Two helices against a TetR family regulator: what each mutation does at the interface

The target is a TetR family transcriptional regulator from Saprospira, and the binder is a 63-residue minibinder.

Target sequence: MPSLEKESKKSQIYRAAAQLFKEKGYQAASMRDLAERVELRASSLYNHIGSKEEILQQICFEHAQDFLKAMQEVEQLPISQGQKIERLLRFHIRKALKEVSSLTVFNDEWKHLSSPQLEEFRDLRKDYENRFRAIIEQAVASGELPNLDTELLLYALLNAIHWLPNWNHRNSELTASELEEQVLRILLKGIQK

Starting binder, the first baseline: SRAEQVELELYLLFLANAAERIDYLERFGGSARDRRKLRSARVVYRRWADGYEALARKIARQS

The predicted pose of the binder on its target:
């Protein structure tokens, strides 16, 4: 490669699109807006990607597959259900802190997917949530968590993390690892026996 | 410390989110399942609130 680029042009376009979608909202953002942000003519942009919809699909399904892979790996570990919950929470926190724009789009804009991708995404999300809730249910049954409504427990944990990408970065003096530990500790205080 | 100030900010973020869920369930929830969720939401809120208050008192004693 004669270029010194660290990242492919297509990957650069996806990252810029995630930022644009977060800033303007998916529906208000246009391919022209994106072309301007990446400093390409519209025709050149279309050589790399076919549509705004293609970008949304990529963002949403890449994150969904990452979460499902993490779930599959955690489910197989010979550790307690409480420890599995901690591992999954760490994965969520890391994503929220490292992939701010794309995770915000994943969380807030997935409803704009077209059929059949919308239905597929909804099914993947439901599968993930059911599997996470099953782990929480087992942790309640084992006494690792209090006997609270497990659907609410899942909601409380994931909704708290959902807002992390929007949380102000004024706390830049902490490393990502230090912040992960603080977020995890507080989440667990809300749900531990 | 600055780490403790960040921790306070995270508590406030989580408390705000829990409060929004409680408000929603109080206004729009009516089923028996919604009432169980509301009771659980209040427990989670109280636990985070207790943690926030304990940390705030610790910081106040150090200043």
């Amino acid at each position: 490669m004669p270029s010194l680029e660290k990242e492919s042009k297509k990957s650069q376009i996806y990252r810029a699109a995630a930022q644009l979608f977060k800033e303007k909202g998916y529906q208000a953002a246009s391919m022209r807006d994106l072309a301007e942000r990446v400093e390409l003519r519209a025709s050149s942009l279309y050589n790399h990607i076919g549509s705004k919809e293609e970008i949304l699909q990529q963002i949403c399904f890449e994150h969904a597959q990452d979460f499902l892979k993490a779930m599959q790996e955690v489910e197989q570990l010979p550790i307690s259900q409480g420890q599995k919950i901690e591992r999954l929470l760490r994965f969520h926190i890391r994503k929220a802190l490292k992939e701010v724009s794309s995770l915000t789009v994943f969380n807030d804009e997935w409803k704009h997917l077209s059929s059949p991708q919308l239905e597929e995404f909804r099914d993947l999300r439901k599968d993930y949530e059911n599997r996470f809730r099953a782990i929480i249910e087992q942790a309640v049954a084992s006494g690792e968590l209090p006997n609270l409504d497990t659907e609410l427990l899942l909601y409380a944990l994931l909704n708290a993390i959902h807002w992390l990408p929007n949380w102000n970065h004024r706390n830049s003096e902490l490393t990502a690892s230090e912040l992960e530990e603080q977020v995890l500790r507080i989440l667990l205080k809300g749900i531990q026996k | 410390s600055r780490a403790e100030q960040v921790e306070l900010e995270l508590y406030l973020l989580f408390l705000a989110n829990a409060a929004e869920r409680i408000d929603y369930l109080e206004r729009f929830g009516g089923s028996a399942r919604d009432r169980r969720k509301l009771r659980s939401a209040r427990v989670v809120y109280r636990r985070w609130a207790d943690g926030y208050e304990a940390l705030a008192r610790k910081i106040a004693r150090q200043s």

Everything below, structures and outcomes alike, is computed from predicted complexes rather than measured.

R36 and S40 sit on the binder's second helix. R36 forms a salt bridge with the target's D149, and S40 touches L148, D149 and L152 while its side chain hydrogen-bonds to the backbone of D149. Does R36S/S40P weaken binding? Yes, by a wide margin in the prediction, so the baseline stays. S36 touches nothing steadily, P40 keeps only L152, and the binder's R33 loses its salt bridge with E151. A likely factor is that serine has no charge to offer D149.

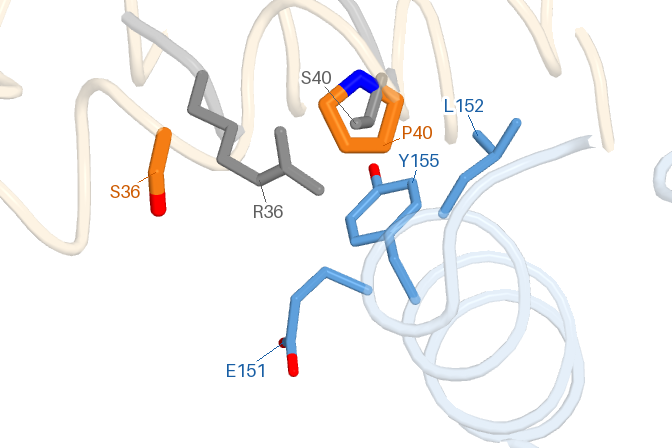
Binder mutations R36S and S40P, with old side chains in gray, new ones in orange and target residues E151, L152 and Y155 in blue, the old binder laid onto the new pose. Only one of the repeated predictions is pictured each time, with dashes for its possible hydrogen bonds; only those that persist from model to model count as bonds in the text.

N17, on the binder's first helix, hydrogen-bonds to the target's W163 and rests against it. K37, on the second, pairs with E151 and also touches D149 and L152. Is the N17Q/K37N variant going to bind the target worse? Yes, worse, the model expects, and the baseline holds. Q17 keeps W163 and adds a hydrogen bond to N159, but N37 reaches only L152. The shorter, neutral asparagine probably gives up too much beside two acidic residues.

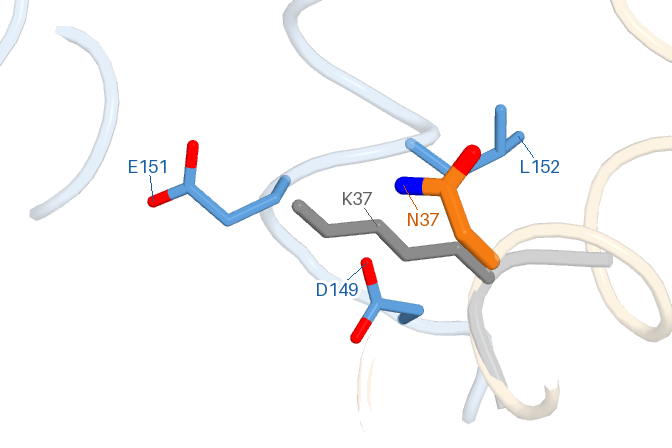
Binder mutation K37N near target residues D149, E151 and L152.

The same two positions can take aromatic rings instead. How would N17Y/K37H change the interaction with the target? It would weaken it, and the predicted drop is large, so the baseline is kept. Y17 leaves W163 for N159. H37 does hydrogen-bond to D149, but contact with E151 and L152 is gone, as is R33's salt bridge with E151. Tyrosine may simply be too bulky for the spot asparagine filled.

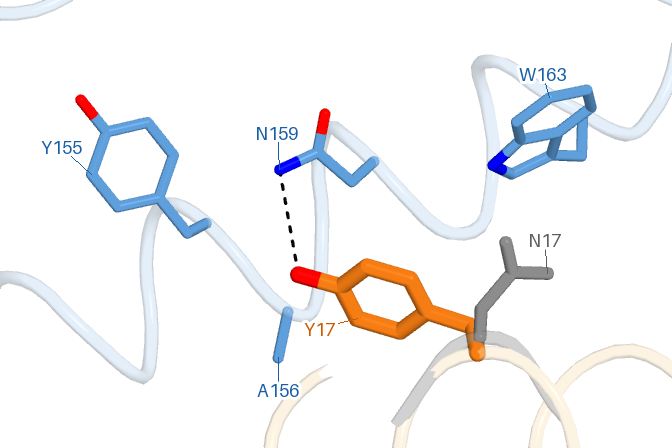
Binder mutation N17Y near target residues Y155, A156, N159 and W163.

Y11 on the first helix lies against the target's I186, and V44 on the second sits on G190. Does Y11W/V44Q weaken binding? Yes, it is predicted to, severely, and the baseline remains. The whole pose shifts: W11 now meets K189, Q44 meets L148 and L152, and the binder's E7 loses its salt bridge with R185. One plausible cause is that the larger tryptophan doesn't fit where tyrosine did, though the two changes can't be separated.

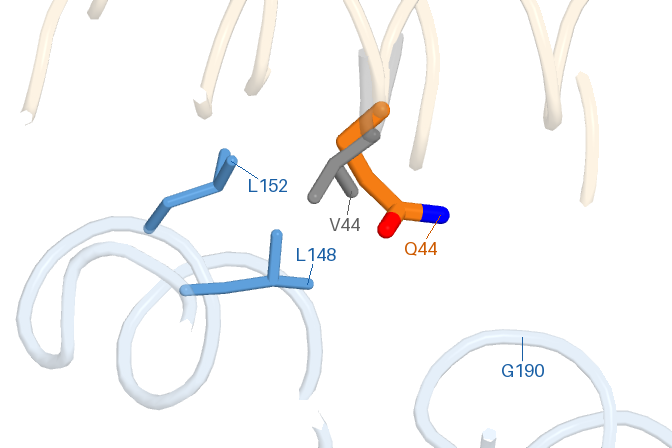
Binder mutation V44Q near target residues L148, L152 and G190, with the old binder laid onto the new pose.

Near the start of the first helix, A3's backbone hydrogen-bonds to the target's Q182. Further along, L10 nestles among W167, Q182, V183 and I186. Is the A3M/L10Q variant going to bind the target worse? Yes, far worse by prediction, leaving the baseline in place. M3 keeps the backbone bond and gains L174, while Q10 bonds to Q182 but otherwise holds only I186. A polar side chain is probably a poor replacement for leucine among greasy neighbors.

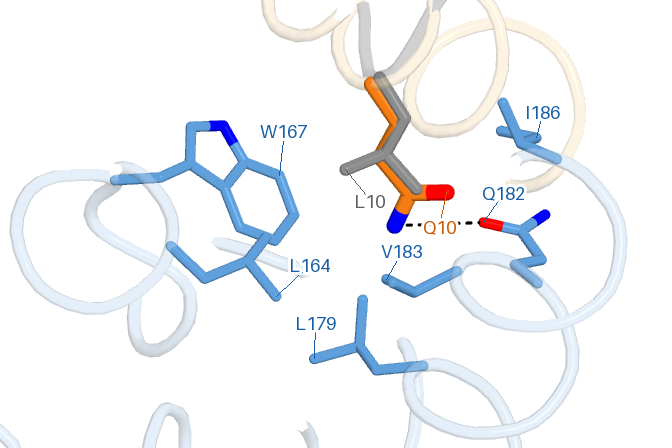
Binder mutation L10Q near target residues L164, W167, L179, Q182, V183 and I186.

W48, on the second helix, lies over the target's I186, L187 and G190 and hydrogen-bonds to the backbone of I186. S40 holds the D149 loop as before. How would S40H/W48F change the interaction with the target? It would weaken it greatly, according to the model, so the baseline stands. The prediction doesn't settle on a reliable arrangement, so there are no new contacts to read. Phenylalanine can't make tryptophan's side-chain hydrogen bond, which may contribute.

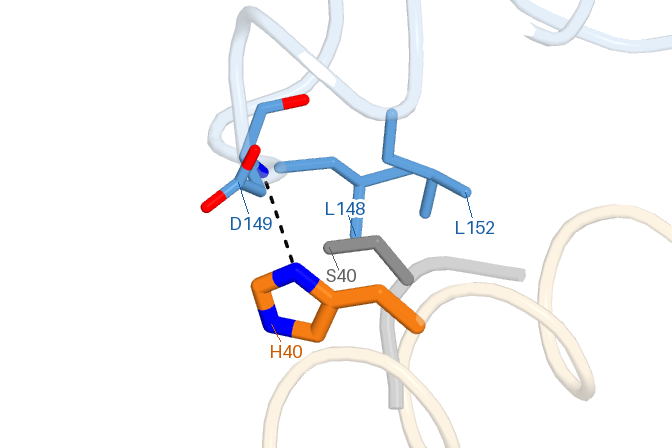
Binder mutation S40H near target residues L148, D149 and L152.

W48F can also be paired with a change at F14, a first-helix residue that touches the target's A160, I186 and L187. Does F14W/W48F weaken binding? Yes, again by a large predicted margin, and the baseline is unchanged. Here too the modelled pose is unreliable. The lost hydrogen bond at W48 is again a candidate, but the contacts can't say how much either mutation matters.

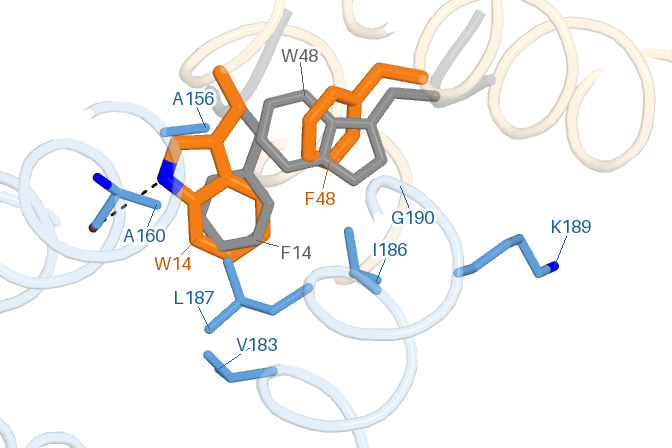
Binder mutations F14W and W48F near target residues A156, A160, V183, I186, L187, K189 and G190.

Next, L10 becomes proline, and K37, the partner of E151, takes the opposite charge. Is the L10P/K37E variant going to bind the target worse? Yes, much worse in the computed ranking, so the baseline carries on. P10 keeps W167 and I186 but loses Q182 and V183, A3's backbone bond to Q182 disappears, and E37 touches nothing steadily. A negative charge facing D149 and E151 is likely to be repelled, and proline tends to disrupt a helix.

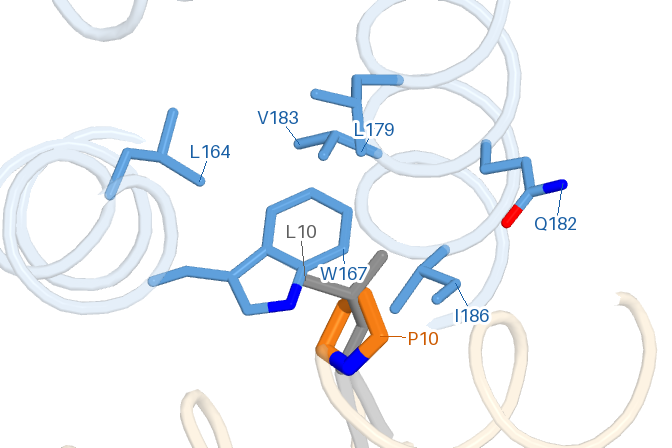
Binder mutation L10P near target residues L164, W167, L179, Q182, V183 and I186.

K37 can turn to histidine alongside a new acid at V44, the valine resting on the target's G190. How would K37H/V44D change the interaction with the target? It would weaken it, with a large predicted loss, and the baseline stays. No dependable pose emerges, so the contacts explain nothing directly. Swapping a greasy valine for a charged aspartate may be part of the problem.

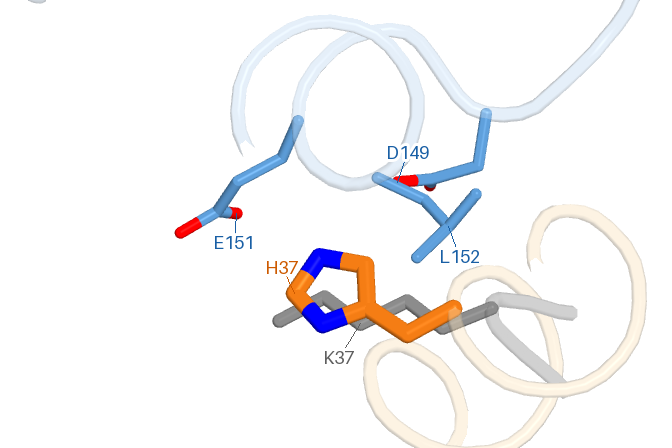
Binder mutation K37H near target residues D149, E151 and L152, with the variant laid onto the earlier design's pose.

Back on the first helix, N17 bonds to the target's W163, and R21, one turn further on, touches Y155. Does N17S/R21K weaken binding? No, it is predicted to strengthen it, and this design becomes the baseline. S17 gives up the hydrogen bond but still touches W163, while K21 reaches both L152 and Y155. Nearby, the binder's L13 gains W163 and L164, and E9 bonds to W167. The small serine may let the helix sit more snugly, though R21K could be doing some of the work.

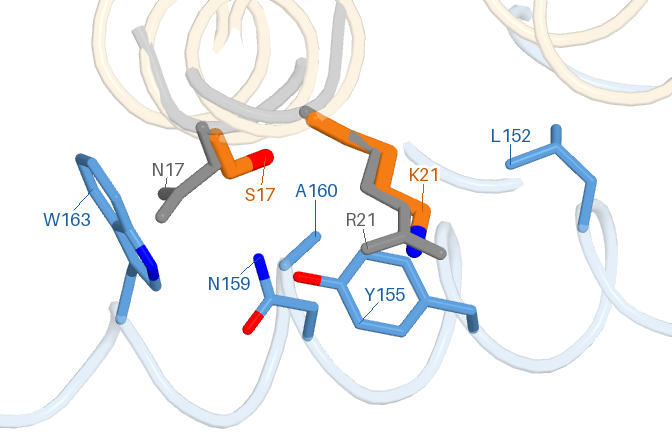
Binder mutations N17S and R21K near target residues L152, Y155, N159, A160 and W163.

In this new baseline, A3 makes only slight contact with the target's Q182, and V44 still rests on G190. Is the A3Q/V44L variant going to bind the target worse? Yes, worse, the model predicts, so the baseline is kept. Q3 touches Q182 and bonds to it through its backbone, and L44 stays on G190. The losses lie elsewhere: E9's bond to W167 and K21's contact with Y155. Leucine's extra bulk might nudge the helices, but the contacts don't settle it.

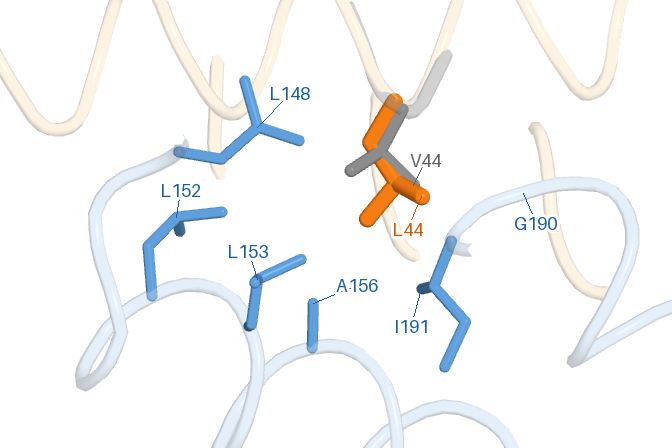
Binder mutation V44L near target residues L148, L152, L153, A156, G190 and I191.

S40 and its neighbor V43 both meet the target's L148, and S40 also hydrogen-bonds to the backbone of D149. How would S40A/V43R change the interaction with the target? It likely wouldn't change it, so the baseline isn't replaced. A40 keeps L148 and L152 but loses the bond to D149. R43 adds P146 and a side-chain hydrogen bond to the backbone of Q192. The bond gained may roughly offset the bond lost.

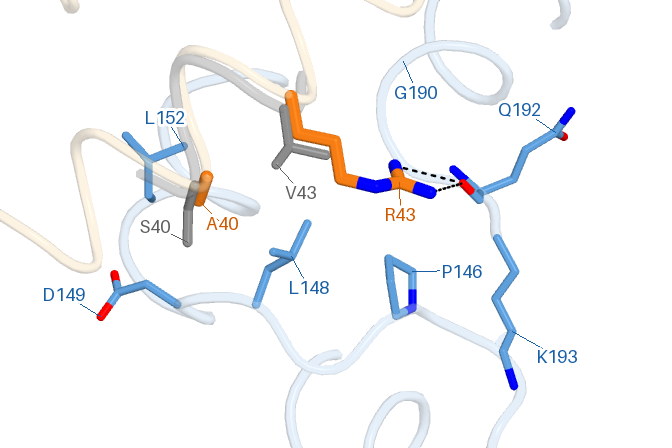
Binder mutations S40A and V43R near target residues P146, L148, D149, L152, G190, Q192 and K193.

E9 hydrogen-bonds to the target's W167 and lies against it, while Y11 still covers I186. Does E9Q/Y11F weaken binding? Yes, and the predicted loss is large, so the baseline remains. The binder settles into a different pose, where Q9 has no steady contact and F11 touches A160. Phenylalanine lacks tyrosine's hydroxyl, but with the whole pose changed, the contacts don't show which mutation is responsible.

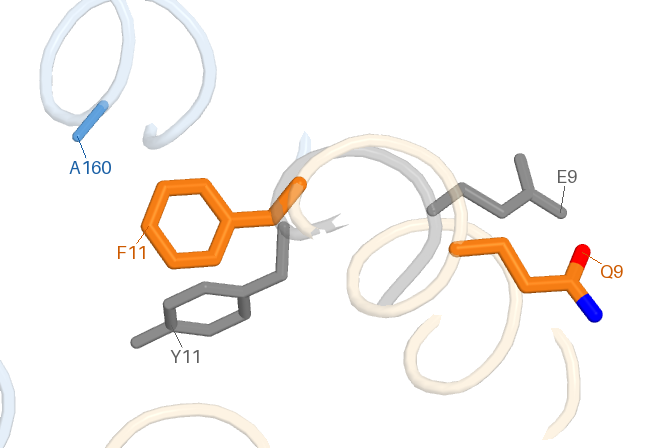
Binder mutations E9Q and Y11F near target residue A160, with the old binder laid onto the new pose.

On the second helix, K37 still pairs with the target's E151, and R47 touches P146 and G190 while bonding to the backbone of Q192. Is the K37Q/R47N variant going to bind the target worse? No, better, by the model's reckoning, and it becomes the baseline. Q37 gives up E151 but hydrogen-bonds to D149 and keeps L152. N47 bonds to the backbone of both G190 and Q192. A compact polar side chain seems to suit that chain end, though the gain can't be assigned to either mutation alone.

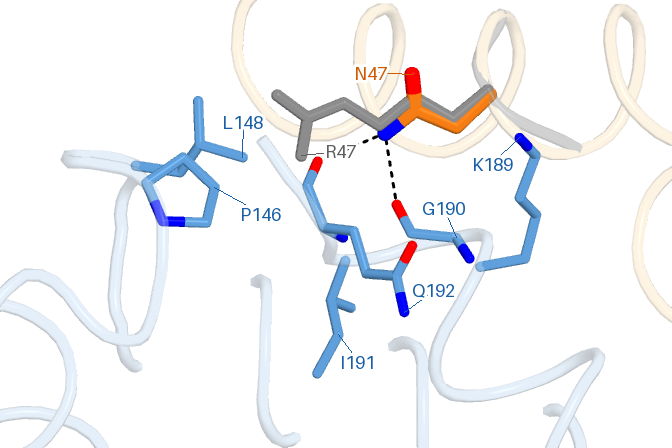
Binder mutation R47N near target residues P146, L148, K189, G190, I191 and Q192.

F14 now fills a pocket formed by the target's A160, L164, V183, I186 and L187, and S40 keeps its bond to the backbone of D149. How would F14V/S40Y change the interaction with the target? It would weaken it, and heavily, in the prediction, so the baseline stands. V14 reaches only W163 and I186. Y40 swaps L148 and D149 for E151 and Y155. Valine is probably too small to fill the space phenylalanine occupied.

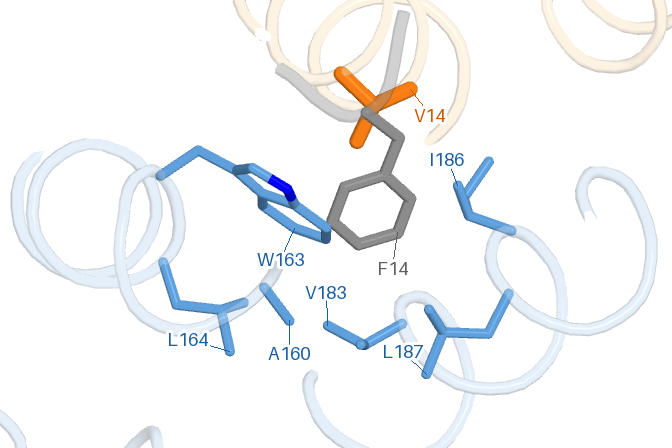
Binder mutation F14V near target residues A160, W163, L164, V183, I186 and L187.

The best design overall is therefore the start plus N17S/R21K/K37Q/R47N, predicted to bind better than the starting binder.

Best design: SRAEQVELELYLLFLASAAEKIDYLERFGGSARDRRQLRSARVVYRNWADGYEALARKIARQS

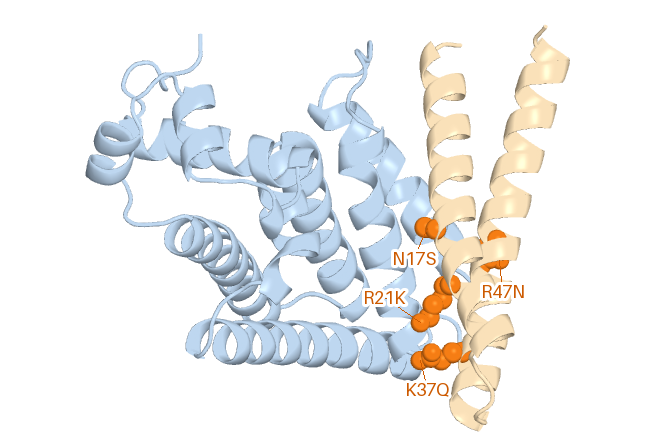
The whole complex, with the target in pale blue, the binder in pale orange and the side chains that differ from the start as orange spheres.

What does this target want from a binder? The predictions favor a greasy face on the first helix, with L10 and F14 set against W167, V183 and I186. Polar glutamine or helix-breaking proline at 10 fares badly, as do both a larger and a smaller side chain at 14, although each was tried with a partner. Y11 and W48 also look worth keeping, with the same caution. Position 17, beside W163, seems to favor something small.

On the second helix, the acidic pair D149 and E151 favors positive or neutral polar side chains that can reach it. R36 and R33 supply charge, and glutamine works at 37 in the best design, whereas asparagine, histidine and glutamate all appear in weaker ones. S40 is best kept small: alanine is tolerated alongside V43R, while proline, histidine and tyrosine all come with large predicted losses. V44 looks best left as valine, and N47 suits the exposed backbone at G190 and Q192. The things to avoid are added negative charge near D149 and E151, polar groups in the greasy groove, and bulk where the helices sit close.